# Designing a two-helix minibinder against a Bacteroidota sigma-factor sensor

The target is Sensor of ECF-type sigma factor, from Bacteroidota.

Target sequence: MKQILSVLVLIGWFCLPSMAQTRQERQPGAGLQALKIAFITKRLNLTPEEAEKFWPIYNRYSGEVRQAYIAYRDDKNELKLDETLLNIRKKYSVEFLKALSPEKINEFFRAEKDFGAFVQKEADRRGMKGRRFNDDQ

Binder, starting design: SMEKKEMIKALRELIEEVEDEMEQLKRDYKNGELPGLSDGEYDYAMYEMLSNIVLALMMIEDLEKELEEEQ

This is the structural model for those sequences.
């Protein structure tokens, strides 16, 4: 536990650019990716075996979700977004069975919804009004 | 507990770095310096950076609760 958090801190410091023009933002996400991994692993109580199988599937899932939101912000079609997200979740509920029990899959989707609510709350605090940042607006 | 305080400090510094990146992206986008970036791509990039701030804030909250329970 402590070693994981120490690695996150070190990665964050080494990956942060000090120059205004650096395009090496290839590393700014490395510390943040490790942070996301630690958070989800703790929230779902993943074993090492579950985590090893889960993360490749999650990366594909999150990529599809990203594309759905990009398209939504371009066309602002609420029904199409809801349909696309539901289809993605149904598809990946089957894929996640390769790594997780049905109970942990449900917990994952619940945690994702809860996290989106926290992001919206933080957006509101920052005055980023009128933007839908997740699927549970 | 001293290690947890150092982790909180590092997480706050990370939040500041992400906030600076968000402000730079906003300035560049609104000034027309990123003509190939769609509105959807801009909004999602801002969402990603904000979500990373939220992750760091949640970890800080957990660490602060652990420090209080140690007292």
């Amino acid at each position: 536990m402590k070693q994981i958090l120490s690695v996150l801190v070190l990665i964050g410091w080494f990956c942060l650019p000090s120059m205004a023009q650096t395009r090496q933002e290839r590393q700014p996400g490395a510390g943040l990716q490790a942070l996301k991994i630690a958070f989800i692993t703790k929230r779902l109580n993943l074993t090492p075996e579950e985590a090893e199988k889960f993360w490749p599937i999650y990366n594909r899932y999150s990529g599809e979700v990203r594309q759905a939101y990009i398209a939504y912000r371009d066309d602002k079609n609420e029904l199409k977004l809801d349909e696309t997200l539901l289809n993605i979740r149904k598809k990946y509920s089957v894929e996640f069975l390769k790594a997780l029990s049905p109970e942990k899959i449900n917990e994952f989707f619940r945690a994702e919804k809860d996290f989106g609510a926290f992001v919206q709350k933080e957006a509101d605090r920052r005055g980023m009004k009128g933007r839908r940042f997740n699927d549970d607006q | 507990s001293m290690e947890k305080k150092e982790m909180i400090k590092a997480l706050r510094e990370l939040i500041e770095e992400v906030e600076d990146e968000m402000e730079q992206l906003k300035r560049d986008y609104k000034n027309g310096e990123l003509p190939g970036l769609s509105d959807g791509e801009y909004d999602y990039a801002m969402y990603e950076m904000l979500s990373n701030i939220v992750l760091a804030l949640m970890m800080i909250e957990d660490l602060e609760k652990e420090l209080e329970e140690e007292q």

The complexes described here are computed, and every effect on binding is read from a structure prediction model's scoring of the interface, not from an experiment.

## The core of helix 2

The first mutant combines E19Q on helix 1 with L55I and M59D on helix 2. Once these three swaps are in the sequence, predicted affinity is far lower, so the starting design remains the incumbent. In that design, E19 forms a salt bridge with target R126, L55 sits among target L35, K36, F39 and F115, and M59 rests on target L35. In the mutant, the model no longer settles on a placement it trusts, so there are no new contacts to read. M59D puts a charge beside a leucine and E19Q gives up a charge opposite an arginine. Either could plausibly hurt, but the swaps are not separated.

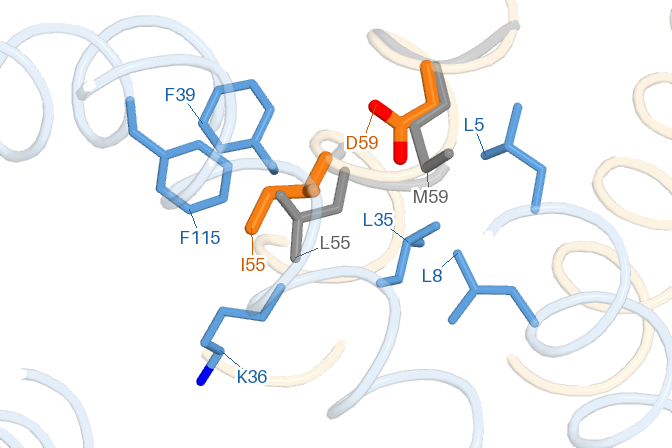
Binder swaps L55I and M59D laid onto the earlier design's pose, with the old side chains in gray, the new ones in orange and target residues L5, L8, L35, K36, F39 and F115 in blue. Throughout, dashed lines are the polar contacts of just the one model drawn; some don't hold up in repeat predictions, and the text doesn't count them.

The next mutant carries a single swap, L50E, in the middle of helix 2. Against the target, L50E makes for a much worse predicted binder, and the incumbent stays. L50 lies against target V119, E122, A123 and M128, a largely greasy patch that also contains an acid. With E50 the trusted pose disappears. The likely reason is that a negative charge is poorly suited to a spot lined by nonpolar side chains and another negative charge.

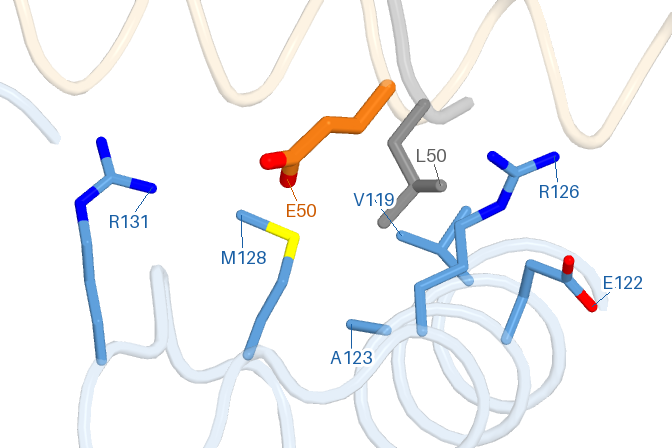
Binder swap L50E, shown with target residues V119, E122, A123, R126, M128 and R131.

## Helix ends and the connecting loop

Another mutant brings together E3D and M22L on helix 1 and D39T at the start of helix 2. In the modelling, this variant behaves as a compromised binder, and the incumbent is kept. E3 has no steady contact with the target, and D3 has none either. M22 rests on target M128, but L22 loses that contact. D39 sits only marginally near target D74, and T39 drifts free of it. The whole pose shifts, and binder M46 moves onto M128. The lost M22 contact may contribute, though the trio does not isolate it.

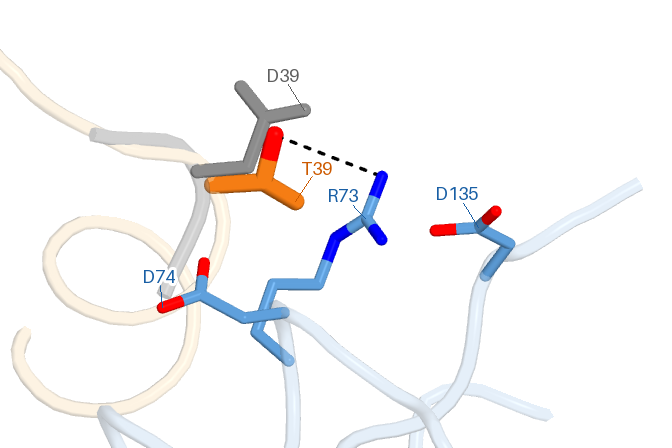
Binder swap D39T, shown with target residues R73, D74 and D135.

Next come E17Q on helix 1, S38T in the loop and L57Q on helix 2. The modelled consequence for complex formation with the target is no real difference, so the incumbent holds its place. E17 makes no steady contact before or after. S38 has a marginal approach to target D74, which T38 gives up. L57 touches target E122 only lightly, and Q57 does much the same while also nearing R126. Binder M46 gains a contact with M128. These positions seem to lie at the edge of the interface, where modest polar changes can cost little.

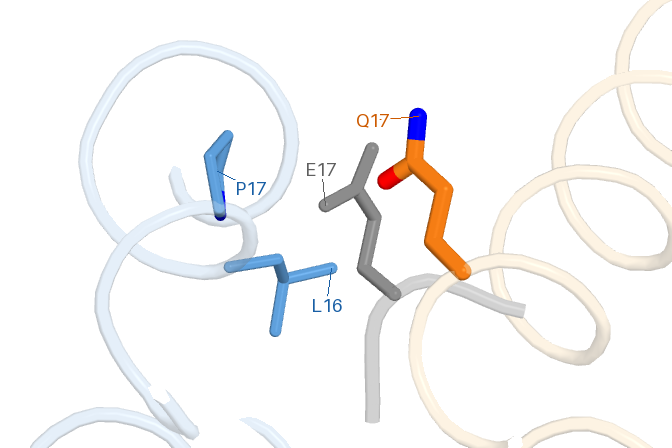
Binder swap E17Q, shown with target residues L16 and P17.

The following mutant tests E3L alone, near the start of helix 1. E3L is likely a wash by the model's reckoning, and it is not carried forward. E3 has no steady partner on the target, while L3 comes within light reach of target L5. A greasy side chain near a leucine is reasonable chemistry, but the contact is probably too slight to matter.

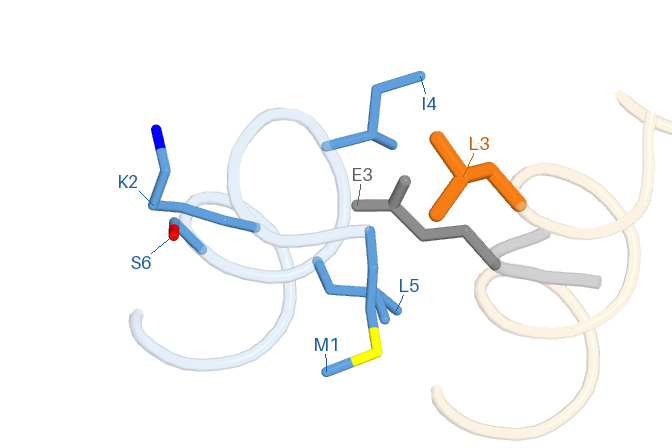
Binder swap E3L, shown with target residues M1, K2, I4, L5 and S6.

## The tyrosine face and the arginine contact

Three swaps on helix 2 now come together: E41L, Y44L and Y47L. Once they are in the sequence, affinity is predicted to be lower, and the incumbent stays. E41 lies on target I70, whereas L41 moves to target R73. Y44 spans target R66 and Y69, but L44 keeps only a loose approach to R66. Y47 contacts target V119 and F133, and L47 holds on to F133 alone. The shifted pose also brings new salt bridges, from binder E48 to R66 and from binder E66 to K42. Those gains do not make up the predicted deficit. Losing two broad aromatic side chains is a plausible cause, though the individual shares are unknown.

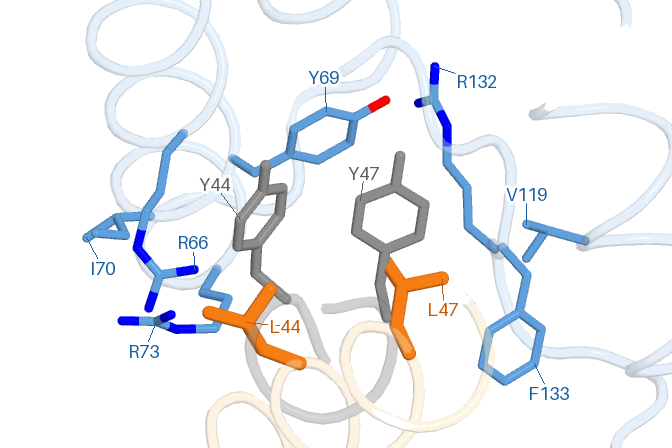
Binder swaps Y44L and Y47L, shown with target residues R66, Y69, I70, R73, V119, R132 and F133.

On helix 1, the next mutant carries E19W alone. Against the target, E19W makes for a worse predicted binder, so E19 is retained. E19 both touches target R126 and pairs with it in a salt bridge. W19 still lies against R126, but the salt bridge is gone and the pose shifts. Since contact with the arginine survives, the missing opposite charge is the likeliest explanation.

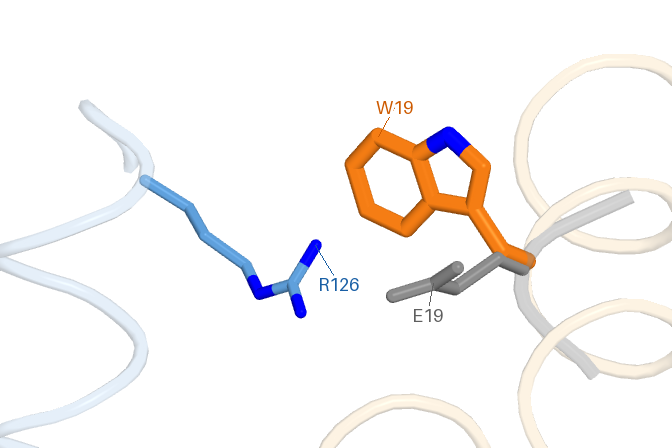
Binder swap E19W, shown with target residue R126.

The next mutant returns to the middle of helix 2 with L50I. In the model, this variant behaves as a binder equivalent to the incumbent, which is left unchanged. L50 sits on target V119, E122, A123 and M128. I50 keeps all of these and adds R126, while the pose shifts and binder M46 reaches M128. Leucine and isoleucine are similar in size and equally nonpolar, which probably explains why either is accepted here.

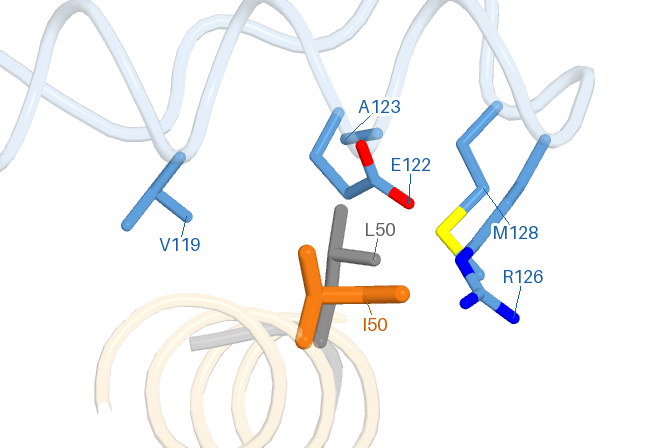
Binder swap L50I, shown with target residues V119, E122, A123, R126 and M128.

A further mutant combines E19W on helix 1 with E41W and Y47T on helix 2. The computed consequence for complex formation with the target is a large loss, and none of the swaps is kept. The incumbent has the E19 salt bridge to R126, E41 against I70, and Y47 against V119 and F133. With all three replaced, no placement is predicted with confidence. E19W alone gives a milder predicted loss, so the extra damage presumably involves E41W, Y47T or the combination. Threonine is much smaller than tyrosine and has no ring to offer F133.

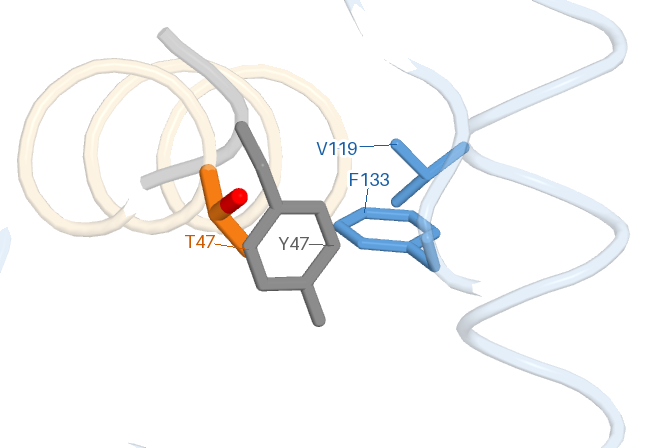
Binder swap Y47T, shown with target residues V119 and F133.

## The outer side of helix 1 and a lysine on the target

E17Q now appears by itself on helix 1. It is likely a wash in predicted binding, and the incumbent remains in place. E17 has no steady contact with the target, and Q17 gains only a loose approach to target P28. With so little at stake at this position, removing the charge appears harmless.

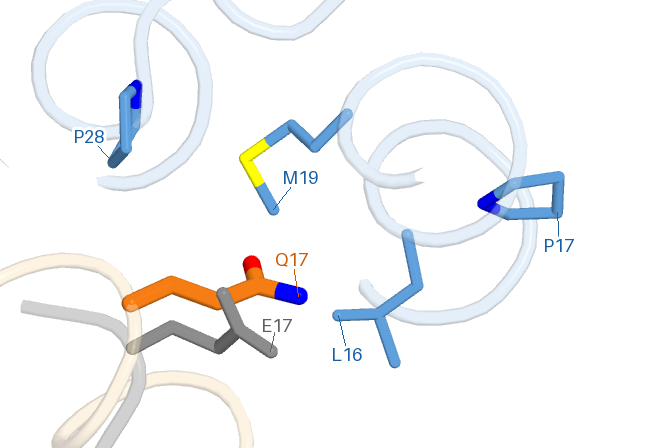
Binder swap E17Q, shown with target residues L16, P17, M19 and P28.

The next mutant changes helix 2 with E48K. Once E48K is in the sequence, affinity is predicted to be lower, and E48 is kept. E48 has no steady contact in the incumbent, but K48 lies close to target K36, which has the same charge. Elsewhere, binder L11 settles on L35 and binder E66 forms a salt bridge with K42. Repulsion between the two lysines is a likely reason that these additions do not rescue the mutant.

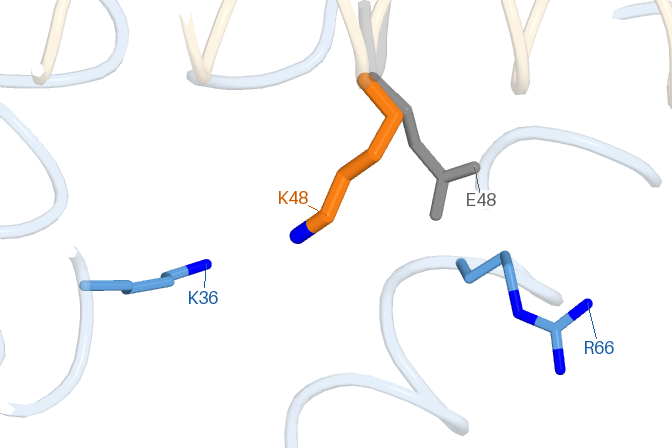
Binder swap E48K, shown with target residues K36 and R66.

V18T, on helix 1, makes up the next mutant. Against the target, it makes for an essentially unchanged predicted binder, so the incumbent continues with V18. Both V18 and T18 graze target L32, although the overall pose shifts. The two side chains are close in size, and such a light contact probably asks little of either.

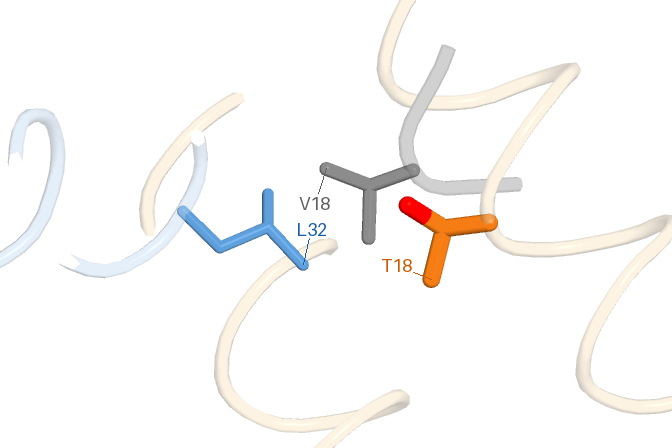
Binder swap V18T, shown with target residue L32.

The following mutant joins E21Y on helix 1 to S51I and L57N on helix 2. In the modelling, it behaves as a compromised binder, and the incumbent is retained. E21 only brushes target P28, while Y21 makes fuller contact with R26, Q27 and P28. S51, by contrast, sits on target F115, and I51 leaves it for a loose approach to V119. L57 and N57 both stay marginal to E122. The pose shifts as well. Bulkier I51 may fit less easily beside F115, but the set does not prove it.

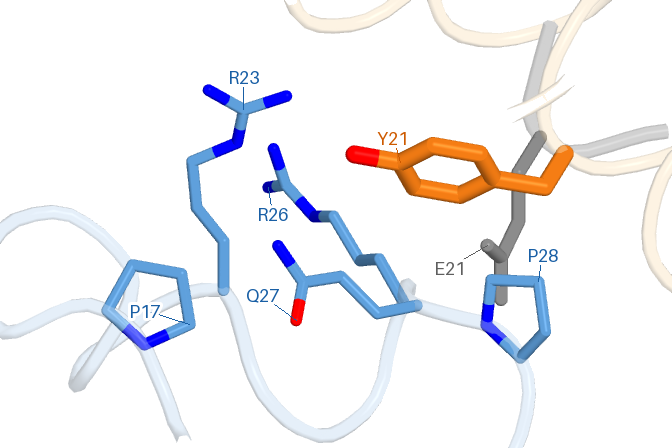
Binder swap E21Y, shown with target residues P17, R23, R26, Q27 and P28.

## The far end of helix 2 and the F115 pocket

The next mutant has one swap on helix 2, M59F. The modelled consequence for complex formation with the target is a gain, and M59F is carried forward in a new incumbent. M59 contacts only target L35. F59 keeps that contact and also meets target I4, A38 and F39. A large, nonpolar aromatic ring suits these greasy neighbors, and its wider reach is the likely source of the improvement.

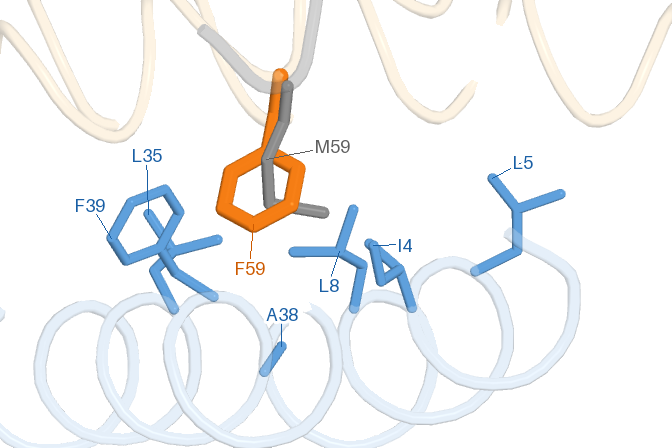
Binder swap M59F, shown with target residues I4, L5, L8, L35, A38 and F39.

With F59 in place, S51A is tried alone on helix 2. S51A is likely a wash in the model, and S51 stays. Both S51 and A51 rest on target F115. The hydroxyl group therefore seems dispensable, while a small side chain at this position keeps its place beside the phenylalanine.

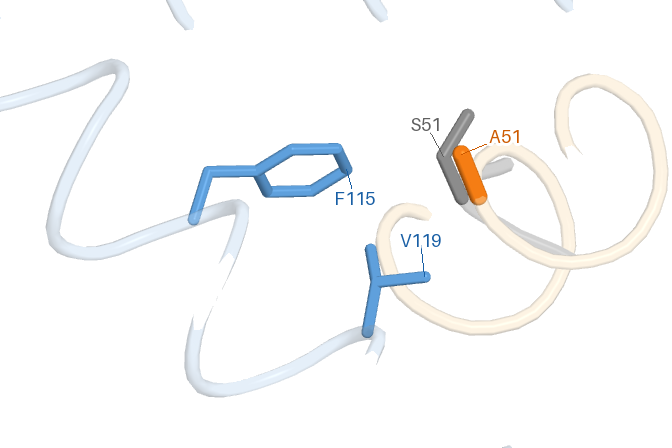
Binder swap S51A, shown with target residues F115 and V119.

Another helix 2 mutant combines Y44F, V54S and L57Y. Once these swaps are in the sequence, predicted affinity is far lower, so the incumbent keeps all three original residues. F44 holds Y44's contacts with target R66 and Y69 and adds F133. Y57 makes firmer contact with E122 than L57 does. V54, however, touches F115, F118, V119 and E122, and S54 retains only F118 and V119. The pose shifts, and binder D62 pairs with K42. A small polar serine in a nonpolar pocket is the most visible weakness, but the swaps are not tested apart.

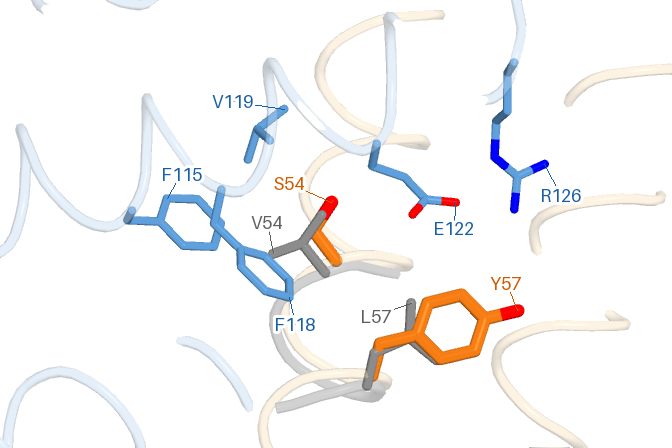
Binder swaps V54S and L57Y, shown with target residues F115, F118, V119, E122 and R126.

## Charge at the edges and the R73 contact

E21Q is the next single swap, on helix 1. Against the target, it makes for a predicted binder no different from the incumbent, which stays. E21 lies loosely near target R26 and P28, and Q21 has no steady contact. The pose shifts, with binder D62 forming a salt bridge to K42. The original approach is probably too loose for its loss to count.

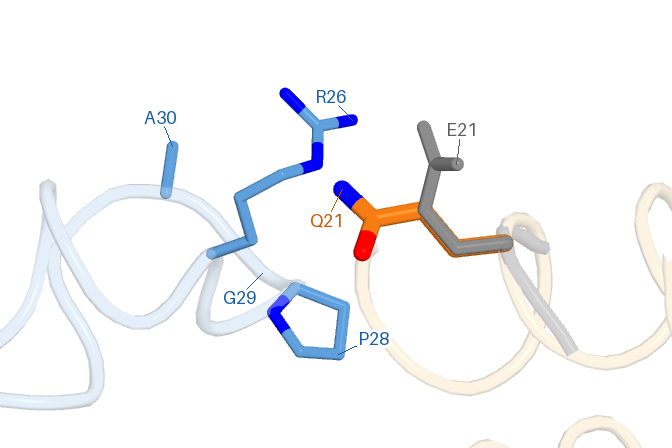
Binder swap E21Q, shown with target residues R26, P28, G29 and A30.

The next mutant places D43F, M49L and L57M together on helix 2. In the model, this variant behaves as an improved binder, and all three swaps pass into the new incumbent. D43 forms salt bridges with target R73 and R131. F43 gives these up but still lies against R73, while binder D39 now pairs with that arginine. Neither M49 nor L49 has a steady contact with the target. M57 settles on E122, which L57 only skims. An aromatic ring can sit favorably against an arginine, so F43 is a plausible contributor, but the gain belongs to the trio.

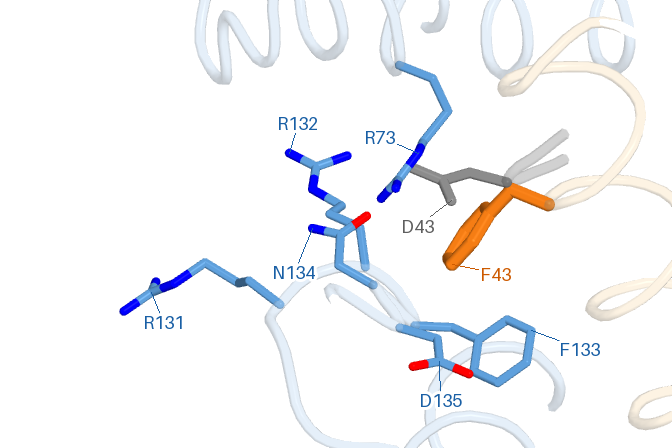
Binder swap D43F, shown with target residues R73, R131, R132, F133, N134 and D135.

M58I, also on helix 2, is tried on that design. The computed consequence for complex formation with the target is no real difference, and M58 is retained. M58 touches target F39, F115 and F118, whereas I58 keeps only F115. The pose shifts, and binder E19 loses its packing against R126. These losses would suggest a weaker predicted interface, so the contacts do not explain the even result.

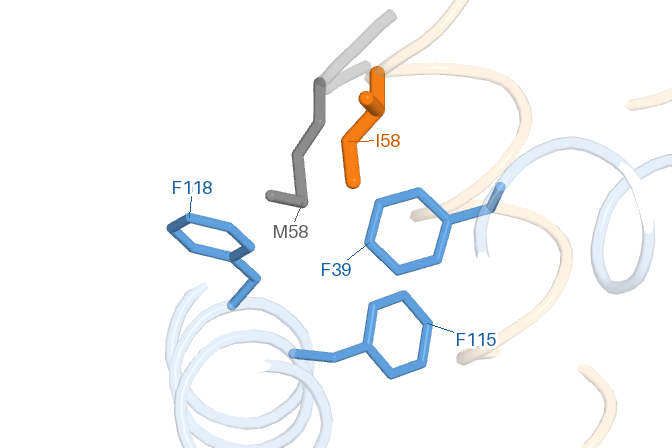
Binder swap M58I, shown with target residues F39, F115 and F118.

## What this target wants from a binder

The best design overall is the incumbent carrying M59F, D43F, M49L and L57M, and it is predicted to bind far better than the starting design.

Final design: SMEKKEMIKALRELIEEVEDEMEQLKRDYKNGELPGLSDGEYFYAMYELLSNIVLAMMFIEDLEKELEEEQ

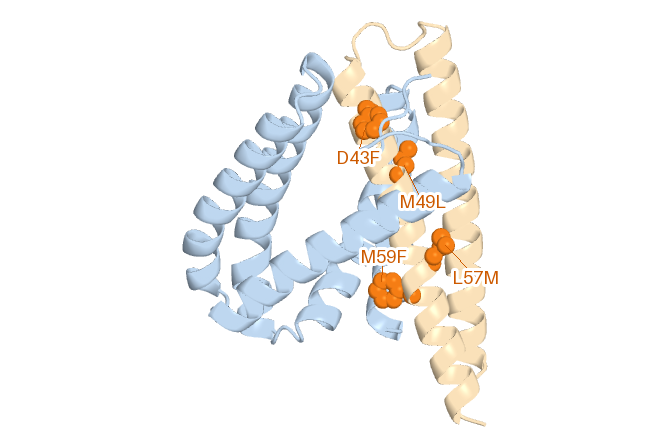
The whole final complex, with the target in pale blue, the binder in pale orange and the side chains that differ from the start as orange spheres.

The predictions favor a nonpolar stripe along helix 2, facing target F39, F115, V119 and A123. Position 50 wants a leucine or isoleucine and should not carry an acid. Position 59 favors phenylalanine. Position 58 accepts methionine or isoleucine. L55 and V54 make broad nonpolar contacts and are sensible to keep, though their replacements were tested only in groups. Position 51 suits a small residue, serine or alanine; isoleucine appears only in a weaker set.

Around this stripe, charge matters. E19 should stay acidic opposite R126, since tryptophan costs predicted affinity even when it keeps the contact. Lysine is best avoided at position 48, near K36. Y47 and Y44 look worth keeping for their aromatic contacts, but no swap at either was tested alone. Phenylalanine at 43, with D39 pairing to R73, belongs to a favorable trio whose shares remain unresolved.

Positions 3, 17, 18 and 21 tolerate the single swaps tried, so they offer freedom more than predicted affinity.